Nanobody design against a MaoC family dehydratase

Target, a MaoC family dehydratase: MAYQYDELQEGAELPNEHRTPTTEKVVGFCDATGNAGPQFLDPEFAQEKMGLPGPIVPGNMKQGFLDQYLRRHFGRNQITRLQLNHRRPDVHNAEMTIGGEVTRTYEAEGRRMVDLEIHIDNPQGDRSVRGAATIAFD

Starting nanobody, numbered sequentially along the chain: QLQLVESGGGLVQAGGSMRLSCAASGFSYIFSMGWHRQAPGKQRELVAKIVYTVPFYDDSVKGRFTISRDNTKNTVYLQMNSLKVEDTAVYYCAARVFIDDETLEYWGQGTQVTVSS

The two are predicted to dock like this:
Amino acid sequence: MAYQYDELQEGAELPNEHRTPTTEKVVGFCDATGNAGPQFLDPEFAQEKMGLPGPIVPGNMKQGFLDQYLRRHFGRNQITRLQLNHRRPDVHNAEMTIGGEVTRTYEAEGRRMVDLEIHIDNPQGDRSVRGAATIAFD
Amino acid sequence: QLQLVESGGGLVQAGGSMRLSCAASGFSYIFSMGWHRQAPGKQRELVAKIVYTVPFYDDSVKGRFTISRDNTKNTVYLQMNSLKVEDTAVYYCAARVFIDDETLEYWGQGTQVTVSS
Repeated sequence: MAYQYDELQEGAELPNEHRTPTTEKVVGFCDATGNAGPQFLDPEFAQEKMGLPGPIVPGNMKQGFLDQYLRRHFGRNQITRLQLNHRRPDVHNAEMTIGGEVTRTYEAEGRRMVDLEIHIDNPQGDRSVRGAATIAFD
Repeated sequence: QLQLVESGGGLVQAGGSMRLSCAASGFSYIFSMGWHRQAPGKQRELVAKIVYTVPFYDDSVKGRFTISRDNTKNTVYLQMNSLKVEDTAVYYCAARVFIDDETLEYWGQGTQVTVSS
């Protein structure tokens, strides 16, 4: 069930969710979107050109995970801001932990507003994506 | 010059097997290769494709056809087993490339596969 505005308090943590971007899922994303650069699909390129153990998850796929996370918790309420900082690459098949925290509740322009910190952590505990979002309630 | 050249088509009896090949030349990076077919009076339809190492199959050929790719030669193969008369069609090789943030698609000339009862 999506949150109602009056359930949200500054400092409240949203539930963690776990996603594993399997190679099959990344391939499907690249196929569907056409965002298919060799850093996402080619192990030799990832290892030799980027010094990584394998190909990486596209940034816009990770943005999609965070958008879905917000939609699950806030339903049809409008996301008026979504800003992401991609701090580290994420490799295929590594479980991600997606989470967030309410940083501010306020009113603006006649609407009730919530600011959030959101993030994706890799299995080593590194924050590979950090973001900020704003939800407008009716 | 970017080219896709199909080979391996022909006439085969129902229940038989056939292997198609498609060689790509002039491409620096192909992320997807595959096969489509067109029977007389019908629209061209996907048969199978391989994106990186992951194959995708139309339901009508699943379990009977196998797609594979030799990346060192930019060559894709379609092994067709348990062929049916309904598999009769012109088979076209297709390649999808990623250049300058765009996906482009290239097609071969086609090779006829005829399955006789």

Nothing here is measured in a lab: the structures and the effect of every swap are computed predictions.

Round 1. V51K probably impairs binding severely relative to the starting design, which remains the template. The binder's V51, in CDR2, rests against the target's helical residues V27 and D31. Lysine might seem a natural partner for that aspartate, but the variant has no reliable placement on the target. A long, charged chain plausibly fits poorly where a compact hydrophobic one meets V27.

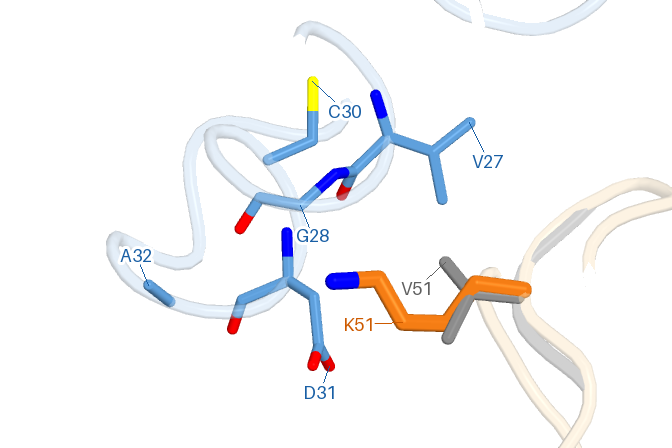
V51K overlaid on the template's pose near target V27 and D31, with the old side chain gray, the new one orange and target residues blue. Only one of the repeated predictions is pictured each time, with dashes for its possible hydrogen bonds; the description keeps to bonds found in a majority of the models.

Round 2. K49L/Y52A leads to a large predicted loss of affinity. In the template's CDR2, K49 forms a salt bridge with target D31, while Y52 lies against target T23, V27, L41 and P43. Leucine removes the charge and alanine the ring, and no clear binding mode remains. Either swap could be responsible.

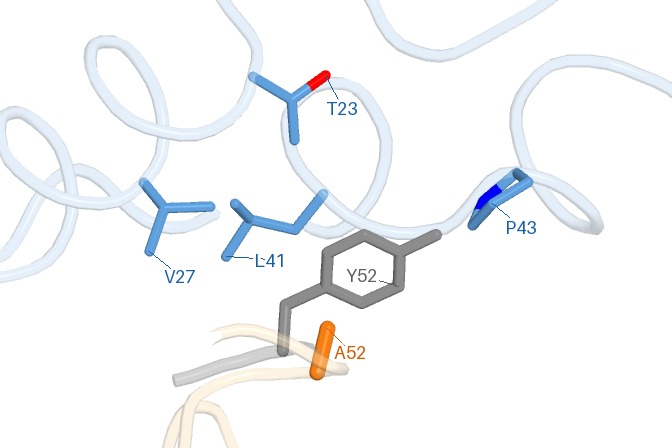
Y52A overlaid on the template's pose, with target T23, V27, L41 and P43.

Round 3. In this binder, V51R/Y52F sharply reduces modelled binding. Phenylalanine keeps the ring that meets target L41 and P43, whereas arginine puts bulk and charge beside target V27. The new contacts are uncertain. The resemblance to V51K makes arginine the likelier cause, though losing the tyrosine hydroxyl may also matter.

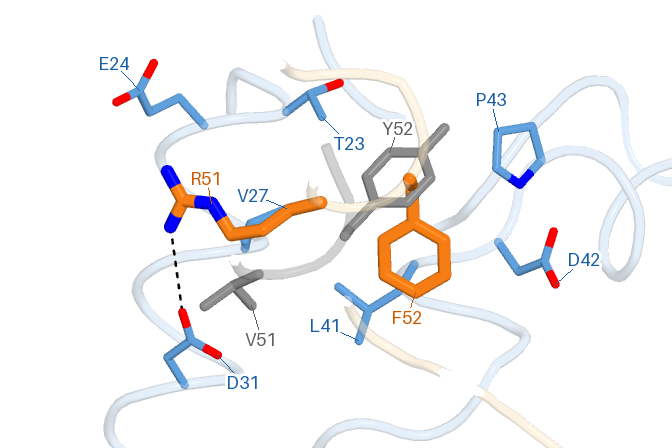
V51R/Y52F among target T23, V27, D31, L41 and P43.

Round 4. Computed against the template, F98W is about flat for binding and is not kept. The binder's F98, in CDR3, covers the target loop residues G34, N35, A36 and G37. Tryptophan still covers N35, A36 and G37 but leaves G34. This stretch has little side-chain bulk, so either flat ring can presumably lie along its backbone.

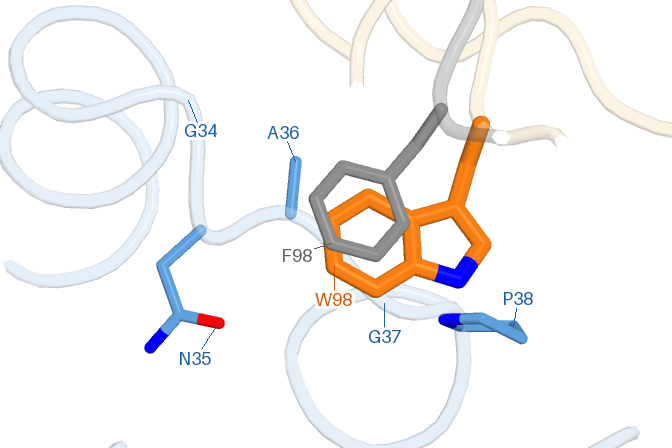
F98W beside the target loop from G34 to P38.

Round 5. There is reason to expect that Y52V makes binding weaker. The binder's tyrosine spans target T23 and V27 on one side and L41 and P43 on the other. With valine, the complex cannot be modelled with confidence. Hydrophobic character alone appears insufficient, perhaps because a short branched chain cannot reach across this patch.

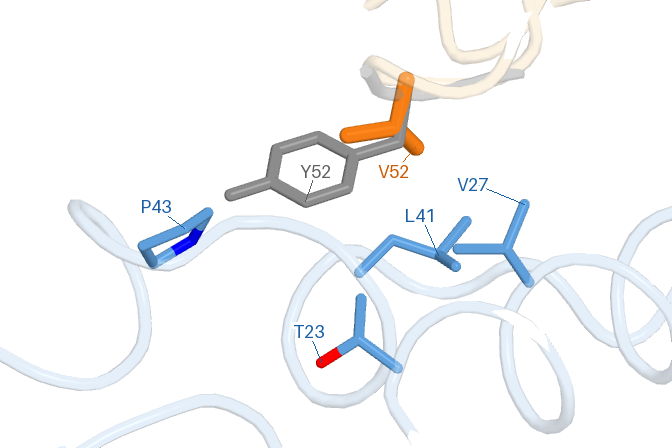
Y52V with target T23, V27, L41 and P43.

Round 6. F98G probably impairs binding. Glycine removes the ring that covers target G34 through G37, and the binder's position becomes uncertain. Since tryptophan is tolerated here, the likely need is a broad surface against the loop, although glycine may also make CDR3 too flexible.

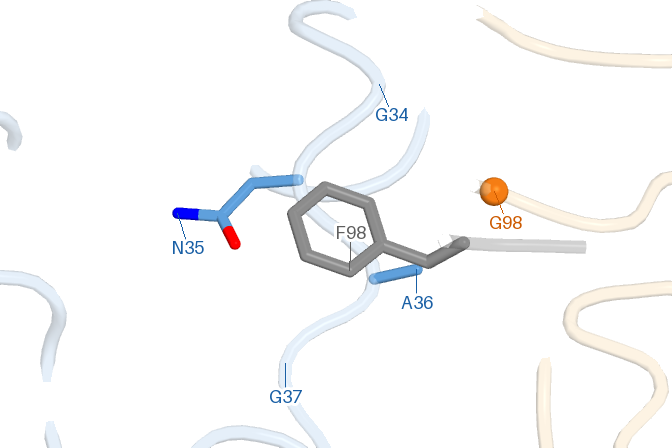
F98G beside target G34, N35, A36 and G37.

Round 7. Y29I gives a predicted loss of affinity. The binder's Y29, in CDR1, hydrogen-bonds to the backbone of target A36 and leans on G37 and P38. Isoleucine has neither a hydroxyl for that bond nor a flat face to set against proline. Either absence could explain why the variant finds no dependable pose.

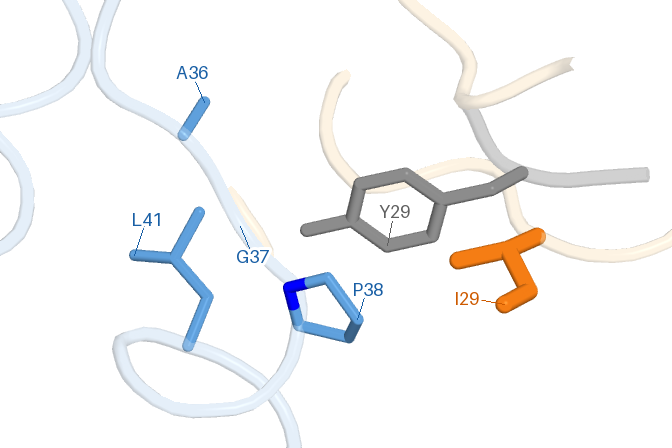
Y29I with target A36, G37, P38 and L41.

Round 8. In this binder, Y52M/V54K reduces expected binding. Methionine replaces the ring between target T23 and P43 with a flexible chain, and lysine replaces a CDR2 valine touching target E24 and V27. Lysine could in principle pair with E24, but the structure is too uncertain to support that, and the two effects cannot be separated.

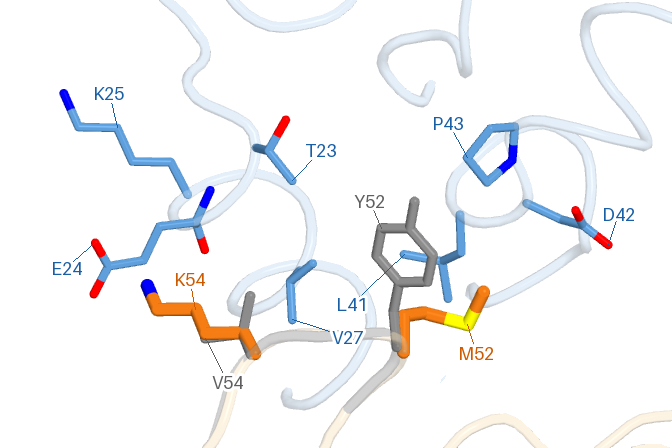
Y52M/V54K overlaid on the template's pose, near target T23, E24, V27, L41 and P43.

Round 9. Computed against the template, V51I/D101G is positive for binding and becomes the new template. The binder's I51 keeps valine's contacts with target V27 and D31. Position 101, in CDR3, has no lasting target contact before or after. Isoleucine may fill the space more snugly without the charge of lysine or arginine, or glycine may help through loop shape or charge. The unchanged contacts do not settle which.

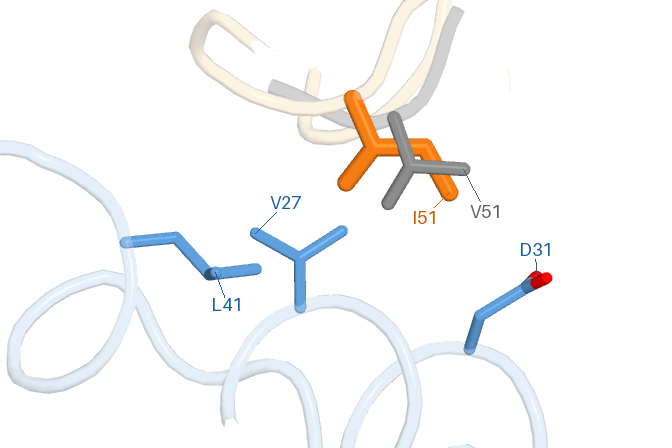
V51I with target V27, D31 and L41.

Round 10. There is reason to expect that Y29I/V54M binds far more weakly than the new template. It gives up the hydrogen bond to target A36 and lengthens the side chain facing target E24 and V27, leaving no trustworthy pose. Y29I is already unfavorable alone, so this says little about methionine at 54.

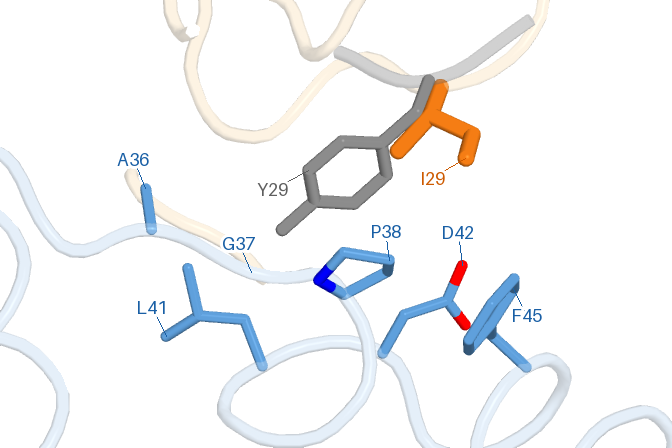
Y29I near target A36, G37, P38, L41, D42 and F45.

Round 11. Y29V/Y52V probably impairs binding greatly. In the template, Y29 holds target A36 through P38, and Y52 meets target T23, V27 and P43. Both rings give way to short branched chains, and the model cannot settle on an interface. The result is consistent with the separate losses at these positions in rounds 5 and 7.

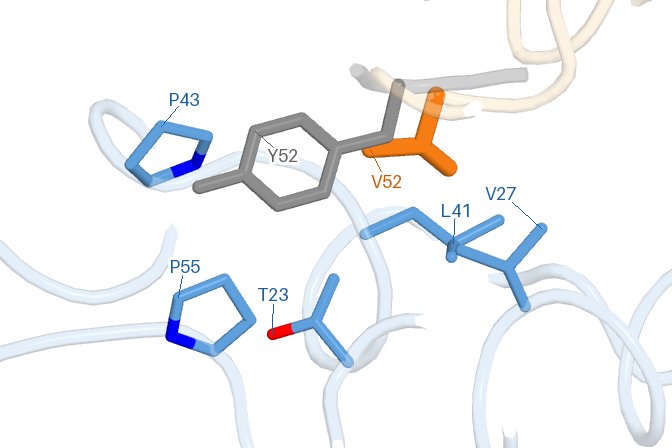
Y52V overlaid on the template's pose, with target T23, V27, L41, P43 and P55.

Round 12. F31I/V54H brings a steep drop in predicted affinity. The binder's F31, in CDR1, sits against target A36 and L41, and its V54 against target E24 and V27. The variant's contacts are unresolved. Isoleucine may lack the reach of the phenyl ring, or histidine may be too bulky and polar beside V27.

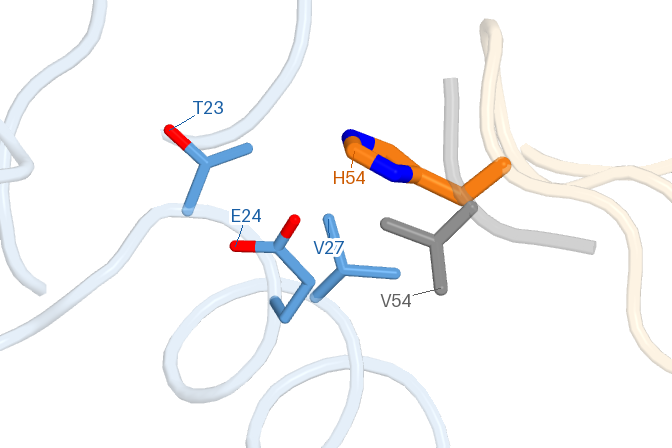
V54H with target T23, E24 and V27.

Round 13. In this binder, Y29L strongly reduces predicted binding. Leucine branches farther from the backbone than isoleucine or valine, yet it too yields no convincing complex. The common problem therefore seems to be the loss of tyrosine's bond to target A36 and its ring against G37 and P38, more than the shape of the replacement.

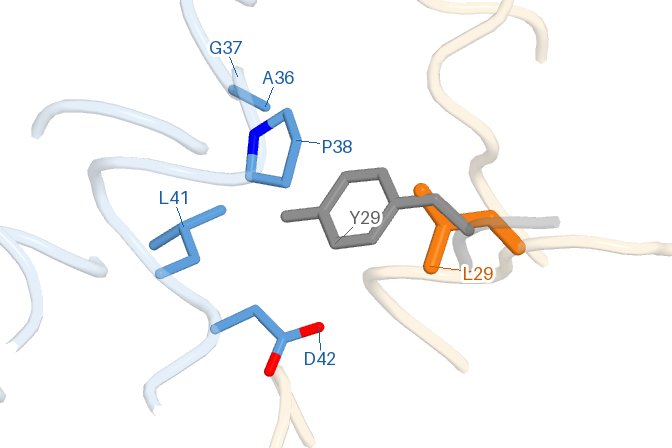
Y29L near target A36, G37, P38, L41 and D42.

Round 14. Computed against the template, F56L/F98E is strongly negative for binding. The binder's F56, in CDR2, touches target V27, and its F98 lies along target N35, A36 and G37. Neither replacement can be placed reliably. Glutamate is plausibly a poor match for an uncharged loop that accepts aromatic rings, but the smaller leucine may contribute too.

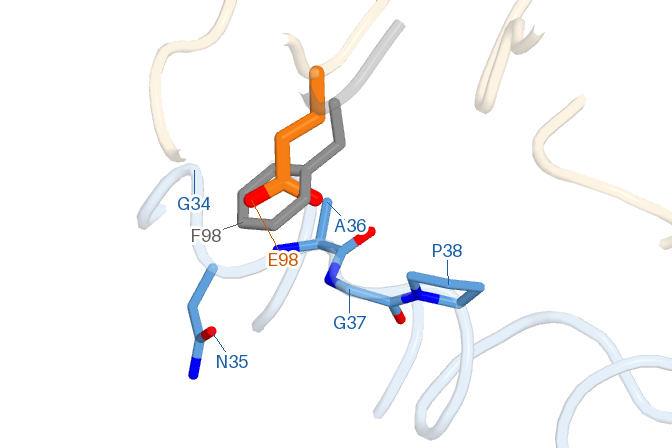
F98E beside the target loop from G34 to P38.

Round 15. There is reason to expect that T53I/I99V makes binding much stronger, and the pair enters the template. The binder's T53, in CDR2, only grazes target T23, whereas I53 settles against it. Nearby, binder I51 now reaches target L41, binder Y52 reaches target H92, and binder V54 reaches target T23. Position 99, in CDR3, makes no consistent target contact as either isoleucine or valine. The pattern suggests that a more hydrophobic residue at 53 seats CDR2 more closely, though neither swap is tested alone.

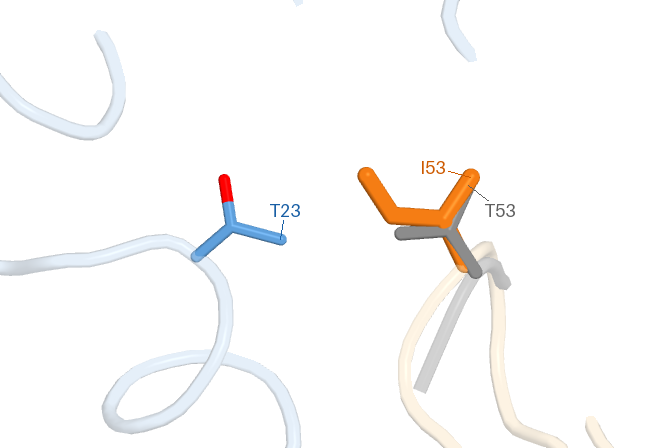
T53I beside target T23.

Round 16. F31I/Y52S probably impairs binding severely. The template's Y52 now touches target T23, V27, L41, P43, P55 and H92, a surface that small, polar serine is unlikely to cover. F31I also removes the ring against target A36 and L41. No well-defined complex emerges, and each swap's share of the loss is unknown.

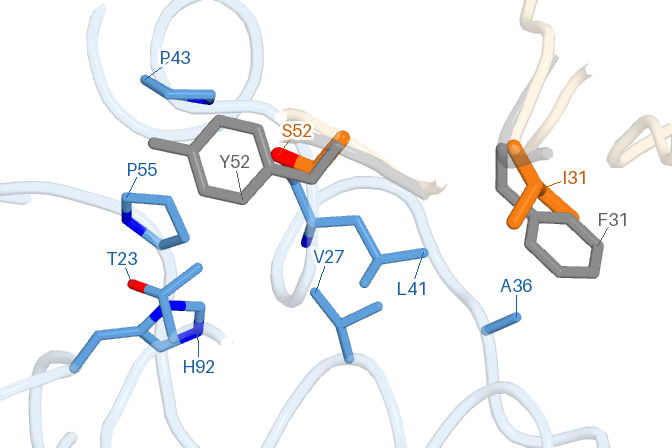
F31I/Y52S among target T23, V27, A36, L41, P43, P55 and H92.

Round 17. K49Y yields a predicted gain in affinity and is kept. The binder's K49 forms a salt bridge with target D31, while Y49 both hydrogen-bonds to that aspartate and rests against it. The binder's R96, in CDR3, still supplies D31 with a positive partner. Tyrosine may therefore add packing while preserving a polar bond, which the leucine tried in round 2 cannot make.

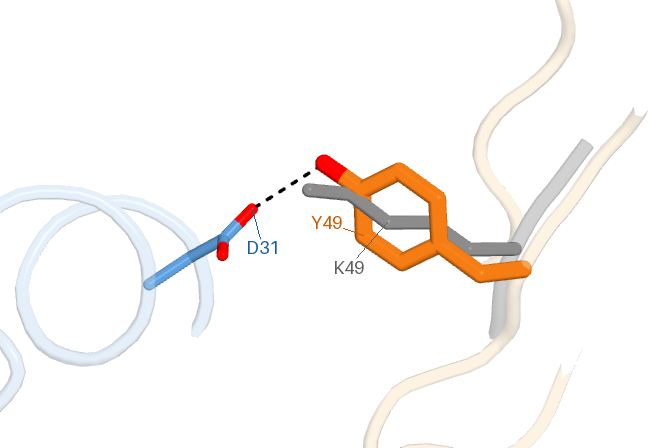
K49Y beside target D31.

The best design carries K49Y/V51I/T53I/I99V/D101G and is predicted to bind far better than the start, with a confidently modelled interface.

Final sequence: QLQLVESGGGLVQAGGSMRLSCAASGFSYIFSMGWHRQAPGKQRELVAYIIYIVPFYDDSVKGRFTISRDNTKNTVYLQMNSLKVEDTAVYYCAARVFVDGETLEYWGQGTQVTVSS

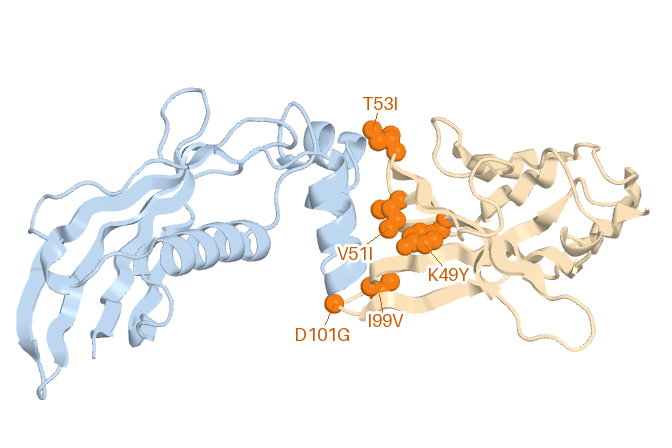
The whole final complex, with the target pale blue, the binder pale orange and side chains that differ from the start as orange spheres.

The predictions favor aromatic side chains along the target's A36 to L41 stretch. Binder position 29 prefers tyrosine, which bonds to the A36 backbone and covers G37 and P38. Position 98 accepts phenylalanine or tryptophan. F31 is worth retaining against target A36 and L41, although it is only ever changed alongside another residue.

Along the target's T23 to D31 helical face, they favor a largely hydrophobic CDR2, with I51, I53, V54 and F56, though the support for each comes mostly from paired swaps. The binder's Y52 extends this surface to target P43, P55 and H92. Target D31 is best served by a hydrogen bond from binder Y49 together with a salt bridge from R96. The final model also pairs framework K73 with target D42, but no round tests K73 or R96.

The changes to avoid, on these predictions, are aliphatic replacements for Y29, small residues at 52, long positive side chains at 51, and loss of the ring at 98.